Designing a nanobody against a heavy-metal-associated domain

Our target is a heavy-metal-associated domain-containing protein from Bacteroidota: MRCLFFILLASSCSLGYCQKNKFDTLFIQTSALCQDCKQRIESSLNNQRGVKYAELDLDTKVAICVYRPAKNTASCLRLAVAKVGYDADDVKAYPEAVLLLPKCCQPGGH

Our starting nanobody, numbered sequentially like the target, is: EVQLVESGGGVVQPGGSLRLSCVASRITLSKRVMAWYRQTPGNQRDWLATILKSGKIIYADSVKGRFTVSRDNAKNTVYLQMNSLRPEDTALYYCRDETTKYWGQGTLVTVSS

Predicted starting complex, target first:
């Protein structure tokens, strides 16, 4: 569960190999239930390194994340969602984070 | 079998403007995440902008303020309005459906004096 990225690439661009403008789009299926869930997931993703913008579609529960693959990974972005209490594709929500959610955002909640 | 056709490219003087079109078939653009890219000779394709299903548009820093994306759902078309064009904007321009990640043939923009 390591999402640390060591910056050992101080001279990477000097090799003529630079990916500063390379972005990709990740789709993450989540367990979001309500508008508050949407806001929590979006806040978590938008605070991740290399994320340009993230938005969750409540109708499909899919989060869309535009990010720089040189600065982050799909696995770490899924973990960011799991750490705030929501399933993210095959990554299960952290149980301790689920317990901190408002009851309406927990499984079976009102 | 998504079909995306880019058009509107051409030759323009520095400081000029062009509007590119991306017409889709077999998909509904309002239900897709669409993006514009460009490619110069010898380089990888550069991301320019993305329009989300919600209509939110995200721009690359290199084109923010000069390029504008819009969508006409009735025509199933996404546009790229390019203003204040510079010679370094000369490239082959592509739109892409980010779900399928398919590339069309693109439309060529040449900025030269």
């Amino acid at each position: 569960m390591r999402c640390l990225f060591f910056i050992l690439l101080a001279s990477s661009c000097s090799l003529g190999y630079c990916q500063k403008n390379k972005f990709d789009t990740l789709f993450i299926q989540t367990s979001a239930l309500c508008q508050d869930c949407k806001q929590r997931i979006e806040s978590s993703l938008n605070n991740q390194r290399g994320v340009k913008y993230a938005e969750l579609d409540l109708d499909t529960k899919v989060a869309i994340c535009v990010y720089r693959p040189a600065k982050n990974t799909a696995s770490c972005l899924r973990l960011a969602v799991a750490k705030v209490g929501y399933d993210a594709d095959d990554v299960k929500a952290y149980p301790e984070a689920v317990l901190l959610l408002p009851k309406c955002c927990q499984p079976g909640g009102h | 079998e998504v079909q995306l056709v880019e058009s509107g490219g051409g030759v323009v003087q520095p400081g000029g403007s062009l509007r590119l079109s991306c017409v889709a078939s077999r998909i509904t653009l309002s239900k897709r995440v669409m993006a514009w890219y460009r490619q110069t000779p010898g380089n990888q394709r550069d991301w320019l902008a993305t329009i989300l299903k919600s209509g939110k548009i995200i721009y690359a820093d290199s084109v923010k303020g000069r390029f504008t994306v819009s969508r006409d759902n009735a025509k199933n078309t996404v546009y790229l309005q390019m203003n204040s064009l510079r010679p370094e904007d000369t490239a082959l321009y592509y739109c892409r459906d980010e779900t399928t990640k398919y590339w069309g043939q693109g439309t060529l923009v040449t900025v030269s004096s």

Every structure and every effect on binding here is computed rather than measured.

Step 1. We begin with p.Val33Tyr, in CDR1, which is expected to hurt. The binder's valine rests against target Phe27 and Ile64, two hydrophobic strand residues. With tyrosine, no reliable binding arrangement emerges, perhaps because the ring needs more room. The starting design remains the incumbent.

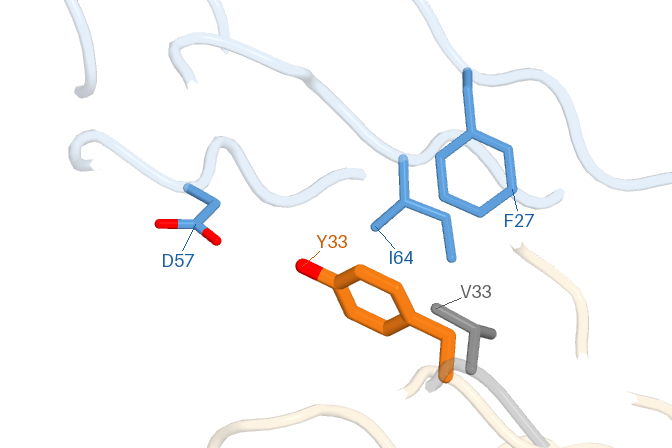
Here is p.Val33Tyr near target Phe27, Asp57 and Ile64, with the old side chain gray, the new one orange and target residues blue. In every panel, a dashed line is a polar contact in that particular model; the text follows the consensus of the predictions, so the two can differ.

Step 2. In CDR3, p.Glu98Tyr is predicted to destabilize the complex severely. The glutamate only grazes target Thr25 and Phe27. An aromatic ring might seem a natural partner for Phe27, but the binder cannot be placed confidently, so any crowding is conjecture.

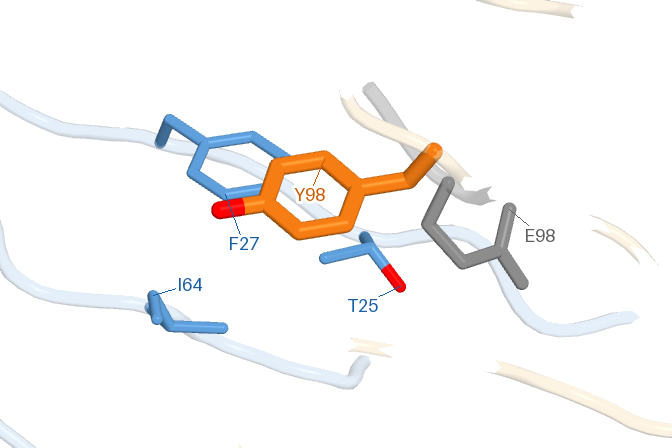
The p.Glu98Tyr variant is laid onto the earlier design's pose, near target Thr25, Phe27 and Ile64.

Step 3. Also in CDR3, p.Lys101Phe is expected to hurt badly. The lysine forms a salt bridge with target Asp24, which an uncharged ring cannot make. That loss may be why the model finds no convincing complex.

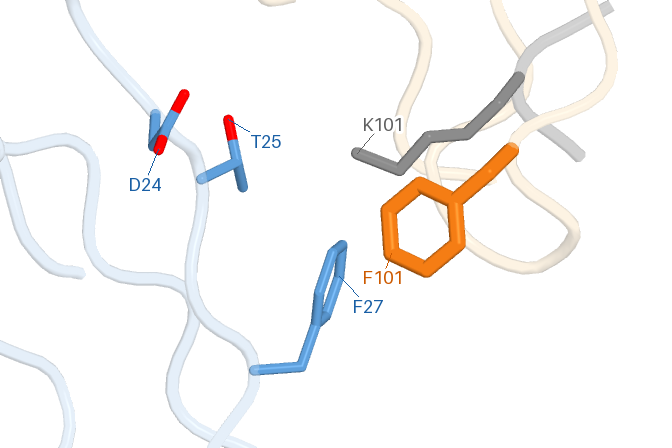
We see p.Lys101Phe with target Asp24, Thr25 and Phe27.

Step 4. Moving to CDR2, p.Leu52Phe is predicted to stabilize the complex greatly. Both side chains lie against target Tyr53, Glu55 and Ile64, but the broad, flat ring probably covers these strands more fully. Elsewhere, binder Ile58 trades target Lys52 for Val66, and binder Glu98 gains a hydrogen bond to target Thr25. This becomes the incumbent.

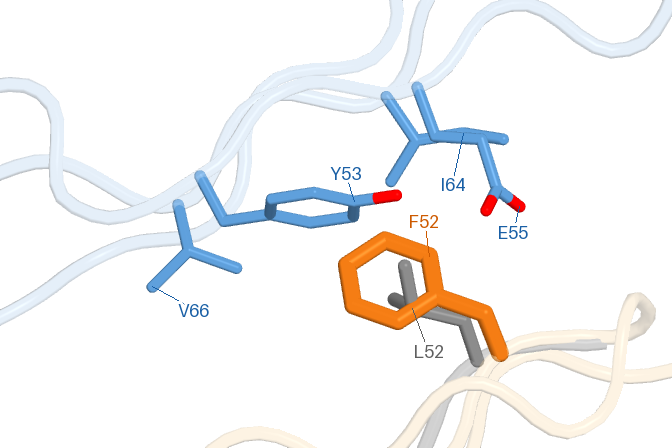
The p.Leu52Phe mutation appears with target Tyr53, Glu55, Ile64 and Val66.

Step 5. The combination p.Ile58Val/p.Glu98Gln/p.Thr100Tyr is expected to help, and we carry all three forward. The binder shifts. In CDR2, the shorter Val58 keeps target Tyr53 and swaps Val66 for Lys52. In CDR3, Gln98 keeps target Phe27 but leaves Thr25, while Tyr100 brushes target Thr60, where threonine had no lasting partner.

Binder Lys53 also gains a backbone hydrogen bond to target Glu55, packing against Asp57 and a salt bridge to Asp59. Meanwhile, binder Val33 leaves target Phe27, and binder Tyr59 and Asp61 lose their bonds to target Lys52. No single mutation can take the credit.

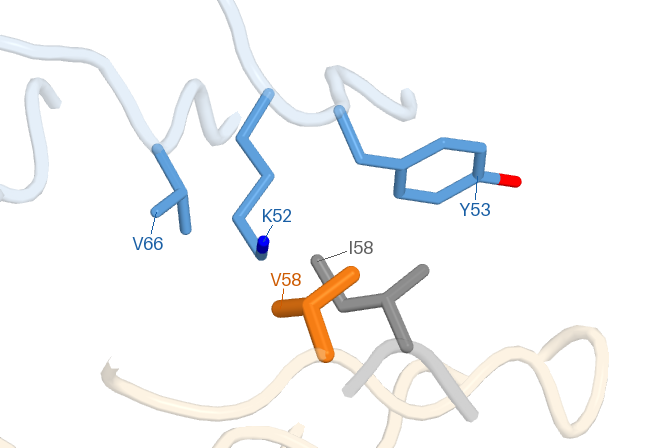
Of the three mutations, p.Ile58Val is shown, with target Lys52, Tyr53 and Val66.

Step 6. Next comes p.Ser54Ala, in CDR2, with little change expected. Serine hydrogen-bonds to target Glu55 through both backbone and side chain; alanine keeps only the backbone bond. The hydroxyl looks dispensable, although new contacts, including a salt bridge from binder Asp46 to target Lys22, may compensate. The incumbent stays.

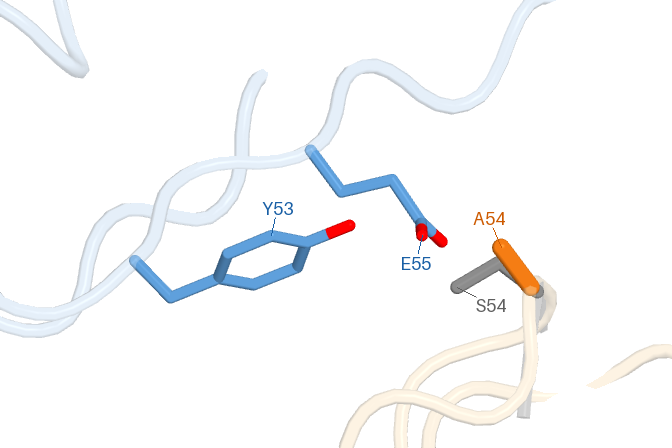
Here p.Ser54Ala sits beside target Tyr53 and Glu55.

Step 7. For p.Tyr100Phe, predicted stability is essentially unchanged, and we keep tyrosine. Removing the hydroxyl ends a faint contact with Thr60, in a target loop, while binder Asp46 and Tyr59 pick up target Lys22 and Lys52, respectively. That faint contact seems to contribute little.

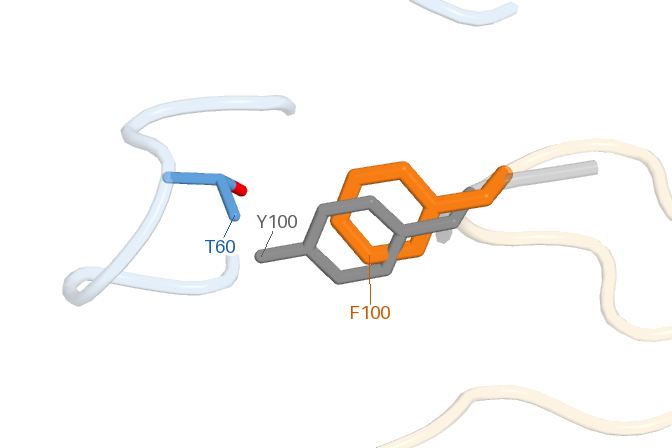
This view shows p.Tyr100Phe and target Thr60.

Step 8. Next door, p.Thr99Ser is expected to hurt. Threonine skims target Asp57 and Thr60; serine skims Phe27, Asp57 and Ile64. Such light contacts do not explain the result, though threonine's branched side chain may help shape CDR3.

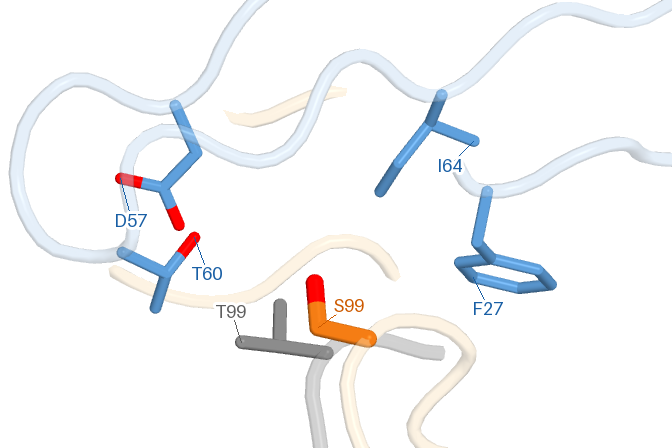
We see p.Thr99Ser among target Phe27, Asp57, Thr60 and Ile64.

Step 9. The mutation p.Lys101Arg is predicted to stabilize the complex, giving a new incumbent. By now the binder's lysine lies against target Phe27, and arginine does the same. With no new partner, a plausible explanation is that its flat, charged guanidinium group suits the aromatic ring better.

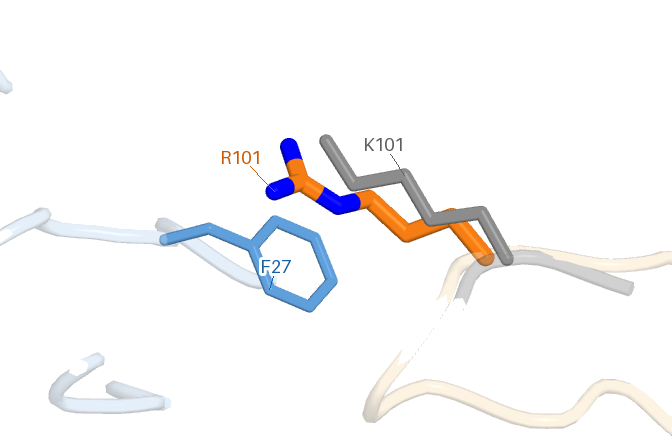
The p.Lys101Arg mutation is shown with target Phe27.

Step 10. With p.Thr99Arg, the prediction is a destabilized complex. Threonine only brushes target Asp57, Thr60 and Ile64, whereas arginine presses against Phe27 and Val62. The binder shifts and gains contacts elsewhere, but its Arg101 leaves Phe27, so one arginine may simply displace the other.

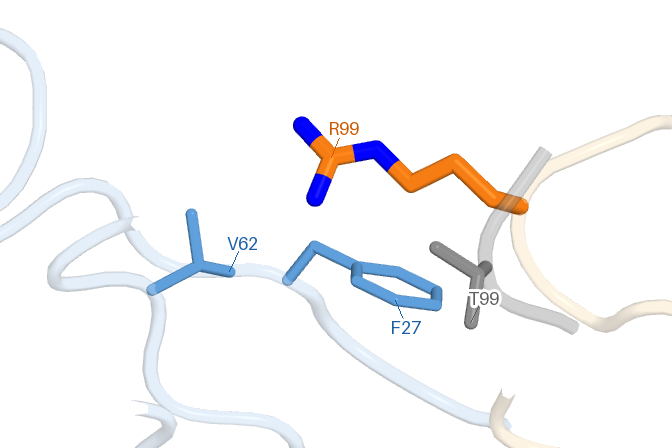
For p.Thr99Arg, the old binder is laid onto the new pose, near target Phe27 and Val62.

Step 11. At the same position, p.Thr99Phe is expected to hurt. The ring replaces threonine's light touches with packing against target Phe27, Val62 and Ile64, so contacts alone do not explain the loss. Smaller, charged and aromatic replacements all fare worse, suggesting that threonine suits the loop's own shape.

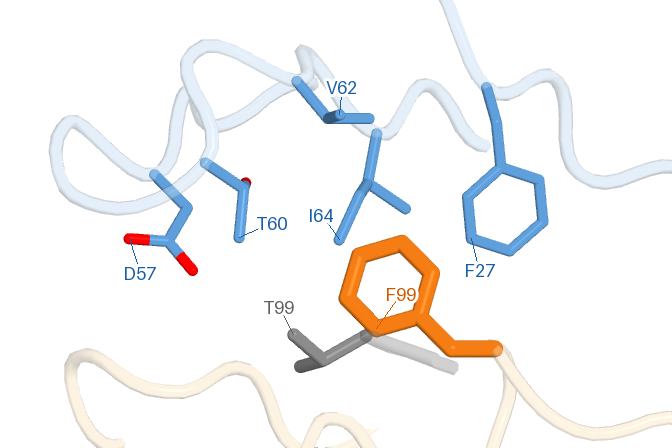
Here is p.Thr99Phe with target Phe27, Asp57, Thr60, Val62 and Ile64.

Step 12. Together, p.Ser54Lys/p.Val58Asn/p.Arg101Val are predicted to destabilize the complex sharply. They alter the binder's serine bonded to target Glu55, its valine against Lys52 and Tyr53, and its arginine on Phe27. No dependable arrangement results, and we cannot apportion the blame.

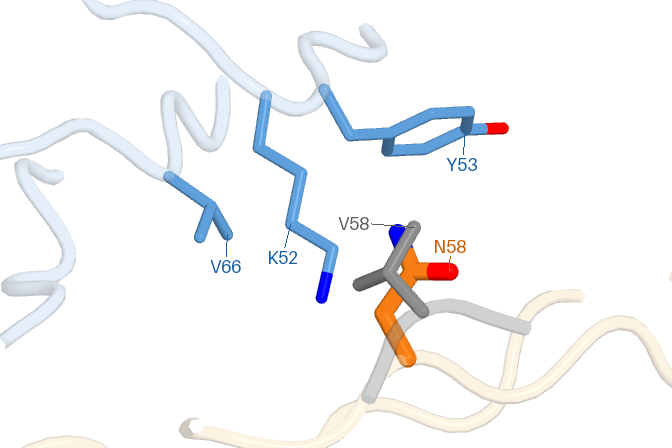
From this combination, p.Val58Asn appears with target Lys52, Tyr53 and Val66.

Step 13. We turn to p.Thr50Ile/p.Lys56Arg/p.Tyr100Leu, which is expected to hurt. In CDR2, Ile50 grazes target Val66 as threonine did, and now Thr25 too; Arg56 keeps lysine's contact with target Tyr53. Leu100 loses tyrosine's contact with target Thr60. Binder Trp47 gains a hydrogen bond to the backbone of target Phe23, but binder Arg101 leaves Phe27. The losses may matter, though no mutation is isolated.

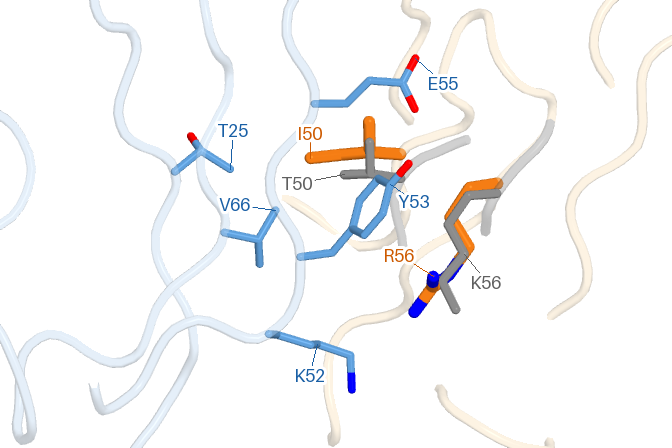
Both p.Lys56Arg and p.Thr50Ile are shown with target Thr25, Lys52, Tyr53, Glu55 and Val66.

Step 14. Back in CDR2, p.Phe52Gly is expected to hurt greatly. Without the ring, this position leaves target Ile64 and scarcely reaches Tyr53 and Glu55. Binder Ser54 also loses both bonds to Glu55, and new contacts elsewhere do not compensate. The ring appears to brace its neighbors as well as cover the target.

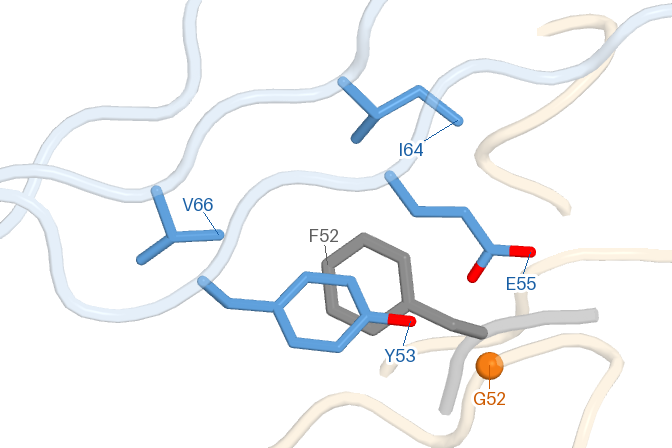
We see p.Phe52Gly with target Tyr53, Glu55, Ile64 and Val66.

Step 15. The mutation p.Ser54His is predicted to destabilize the complex. Histidine makes neither of serine's hydrogen bonds to target Glu55. Since alanine keeps the backbone bond and is tolerated, a small side chain probably lets the binder's backbone approach closely enough.

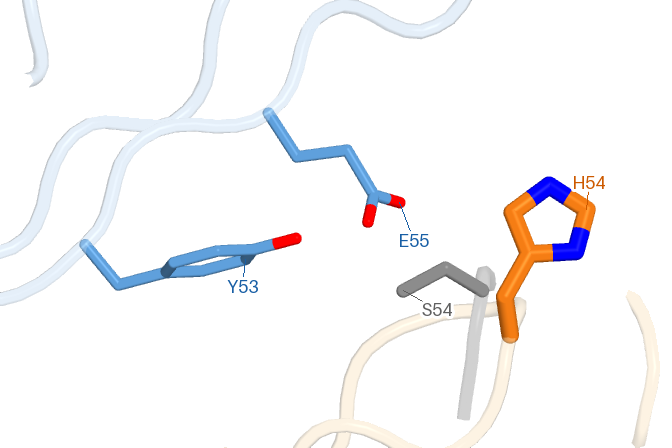
Here p.Ser54His lies near target Tyr53 and Glu55.

Step 16. In CDR3, p.Arg101Gly is expected to hurt. Glycine gives up arginine's contact with target Phe27 and finds no replacement. Taken with the lysine and phenylalanine results, this suggests a preference for a long, positively charged side chain.

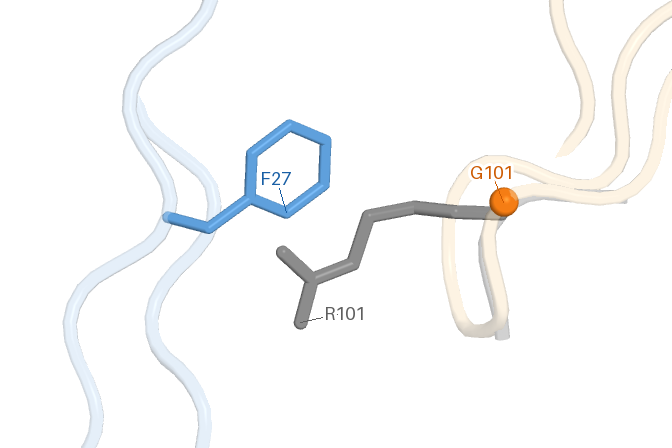
This view shows p.Arg101Gly and target Phe27.

Step 17. For p.Phe52Asn, we get a large predicted destabilization. Asparagine hydrogen-bonds to target Glu55 but abandons Tyr53 and Ile64, and binder Lys53 and Ser54 lose their backbone bonds to Glu55. A polar bond seems a poor substitute for hydrophobic coverage here.

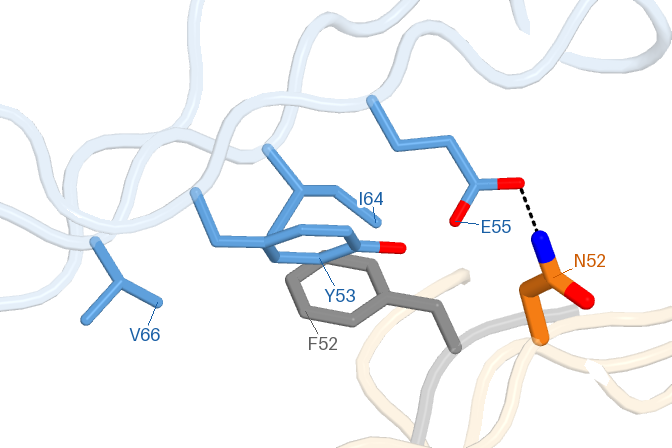
The p.Phe52Asn mutation appears with target Tyr53, Glu55, Ile64 and Val66.

Step 18. Further along CDR2, p.Lys56Val is expected neither to help nor to hurt, so the incumbent stands. Valine leans on target Tyr53 just as lysine does, which suggests that the charge is unnecessary.

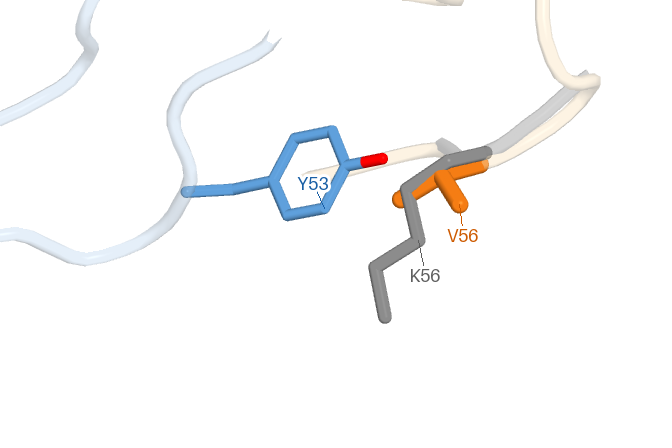
We see p.Lys56Val beside target Tyr53.

Step 19. With p.Lys56Phe, predicted stability stays about level, and we keep lysine. The ring likewise meets target Tyr53. Binder Phe52 gains target Val66 and binder Ser54 hydrogen-bonds to Tyr53, but binder Val58 loses Tyr53, so the changes may cancel.

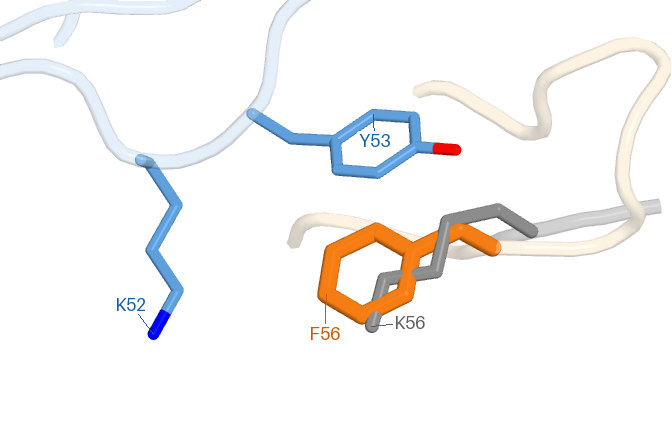
Here is p.Lys56Phe with target Lys52 and Tyr53.

The best design overall is the incumbent from step 9, carrying p.Leu52Phe/p.Ile58Val/p.Glu98Gln/p.Thr100Tyr/p.Lys101Arg. It has a confidently modelled interface and is predicted to stabilize the complex greatly relative to the start. Its sequence is: EVQLVESGGGVVQPGGSLRLSCVASRITLSKRVMAWYRQTPGNQRDWLATIFKSGKIVYADSVKGRFTVSRDNAKNTVYLQMNSLRPEDTALYYCRDQTYRYWGQGTLVTVSS

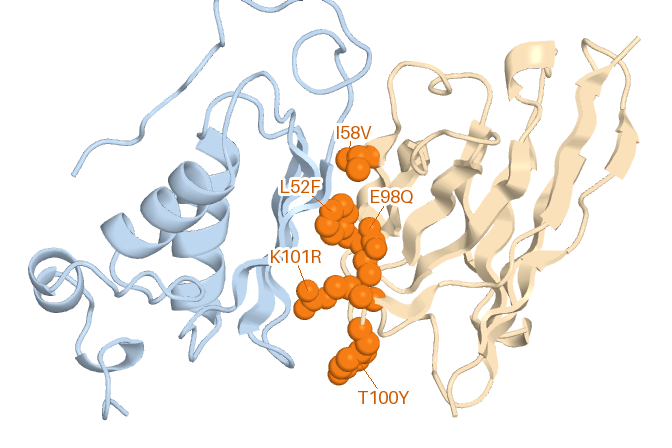
The whole final complex shows the target in pale blue, the binder in pale orange and side chains that differ from the start as orange spheres.

So what does this target want? The predictions favor covering its strands with a large hydrophobic ring at binder position 52, against target Tyr53 and Ile64, and placing arginine at 101 against target Phe27. They favor a small residue at 54, preserving the backbone bond to target Glu55, and threonine at 99. Position 56 tolerates varied side chains against target Tyr53, and 100 accepts tyrosine or phenylalanine.

Other modelled contacts are not tested individually. Binder Lys53 pairs with target Asp57 and Asp59, while binder Val33, Val58 and Gln98 meet target Ile64, Tyr53 and Phe27, respectively. In the framework, Trp47 covers target Phe23 and Val66, and Asp46 and Asp61 pair with target Lys22 and Arg68.

The predictions disfavor tyrosine at binder positions 33 and 98, glycine or asparagine at 52, histidine at 54, phenylalanine or glycine at 101, and every replacement tried at 99, even those that add contacts.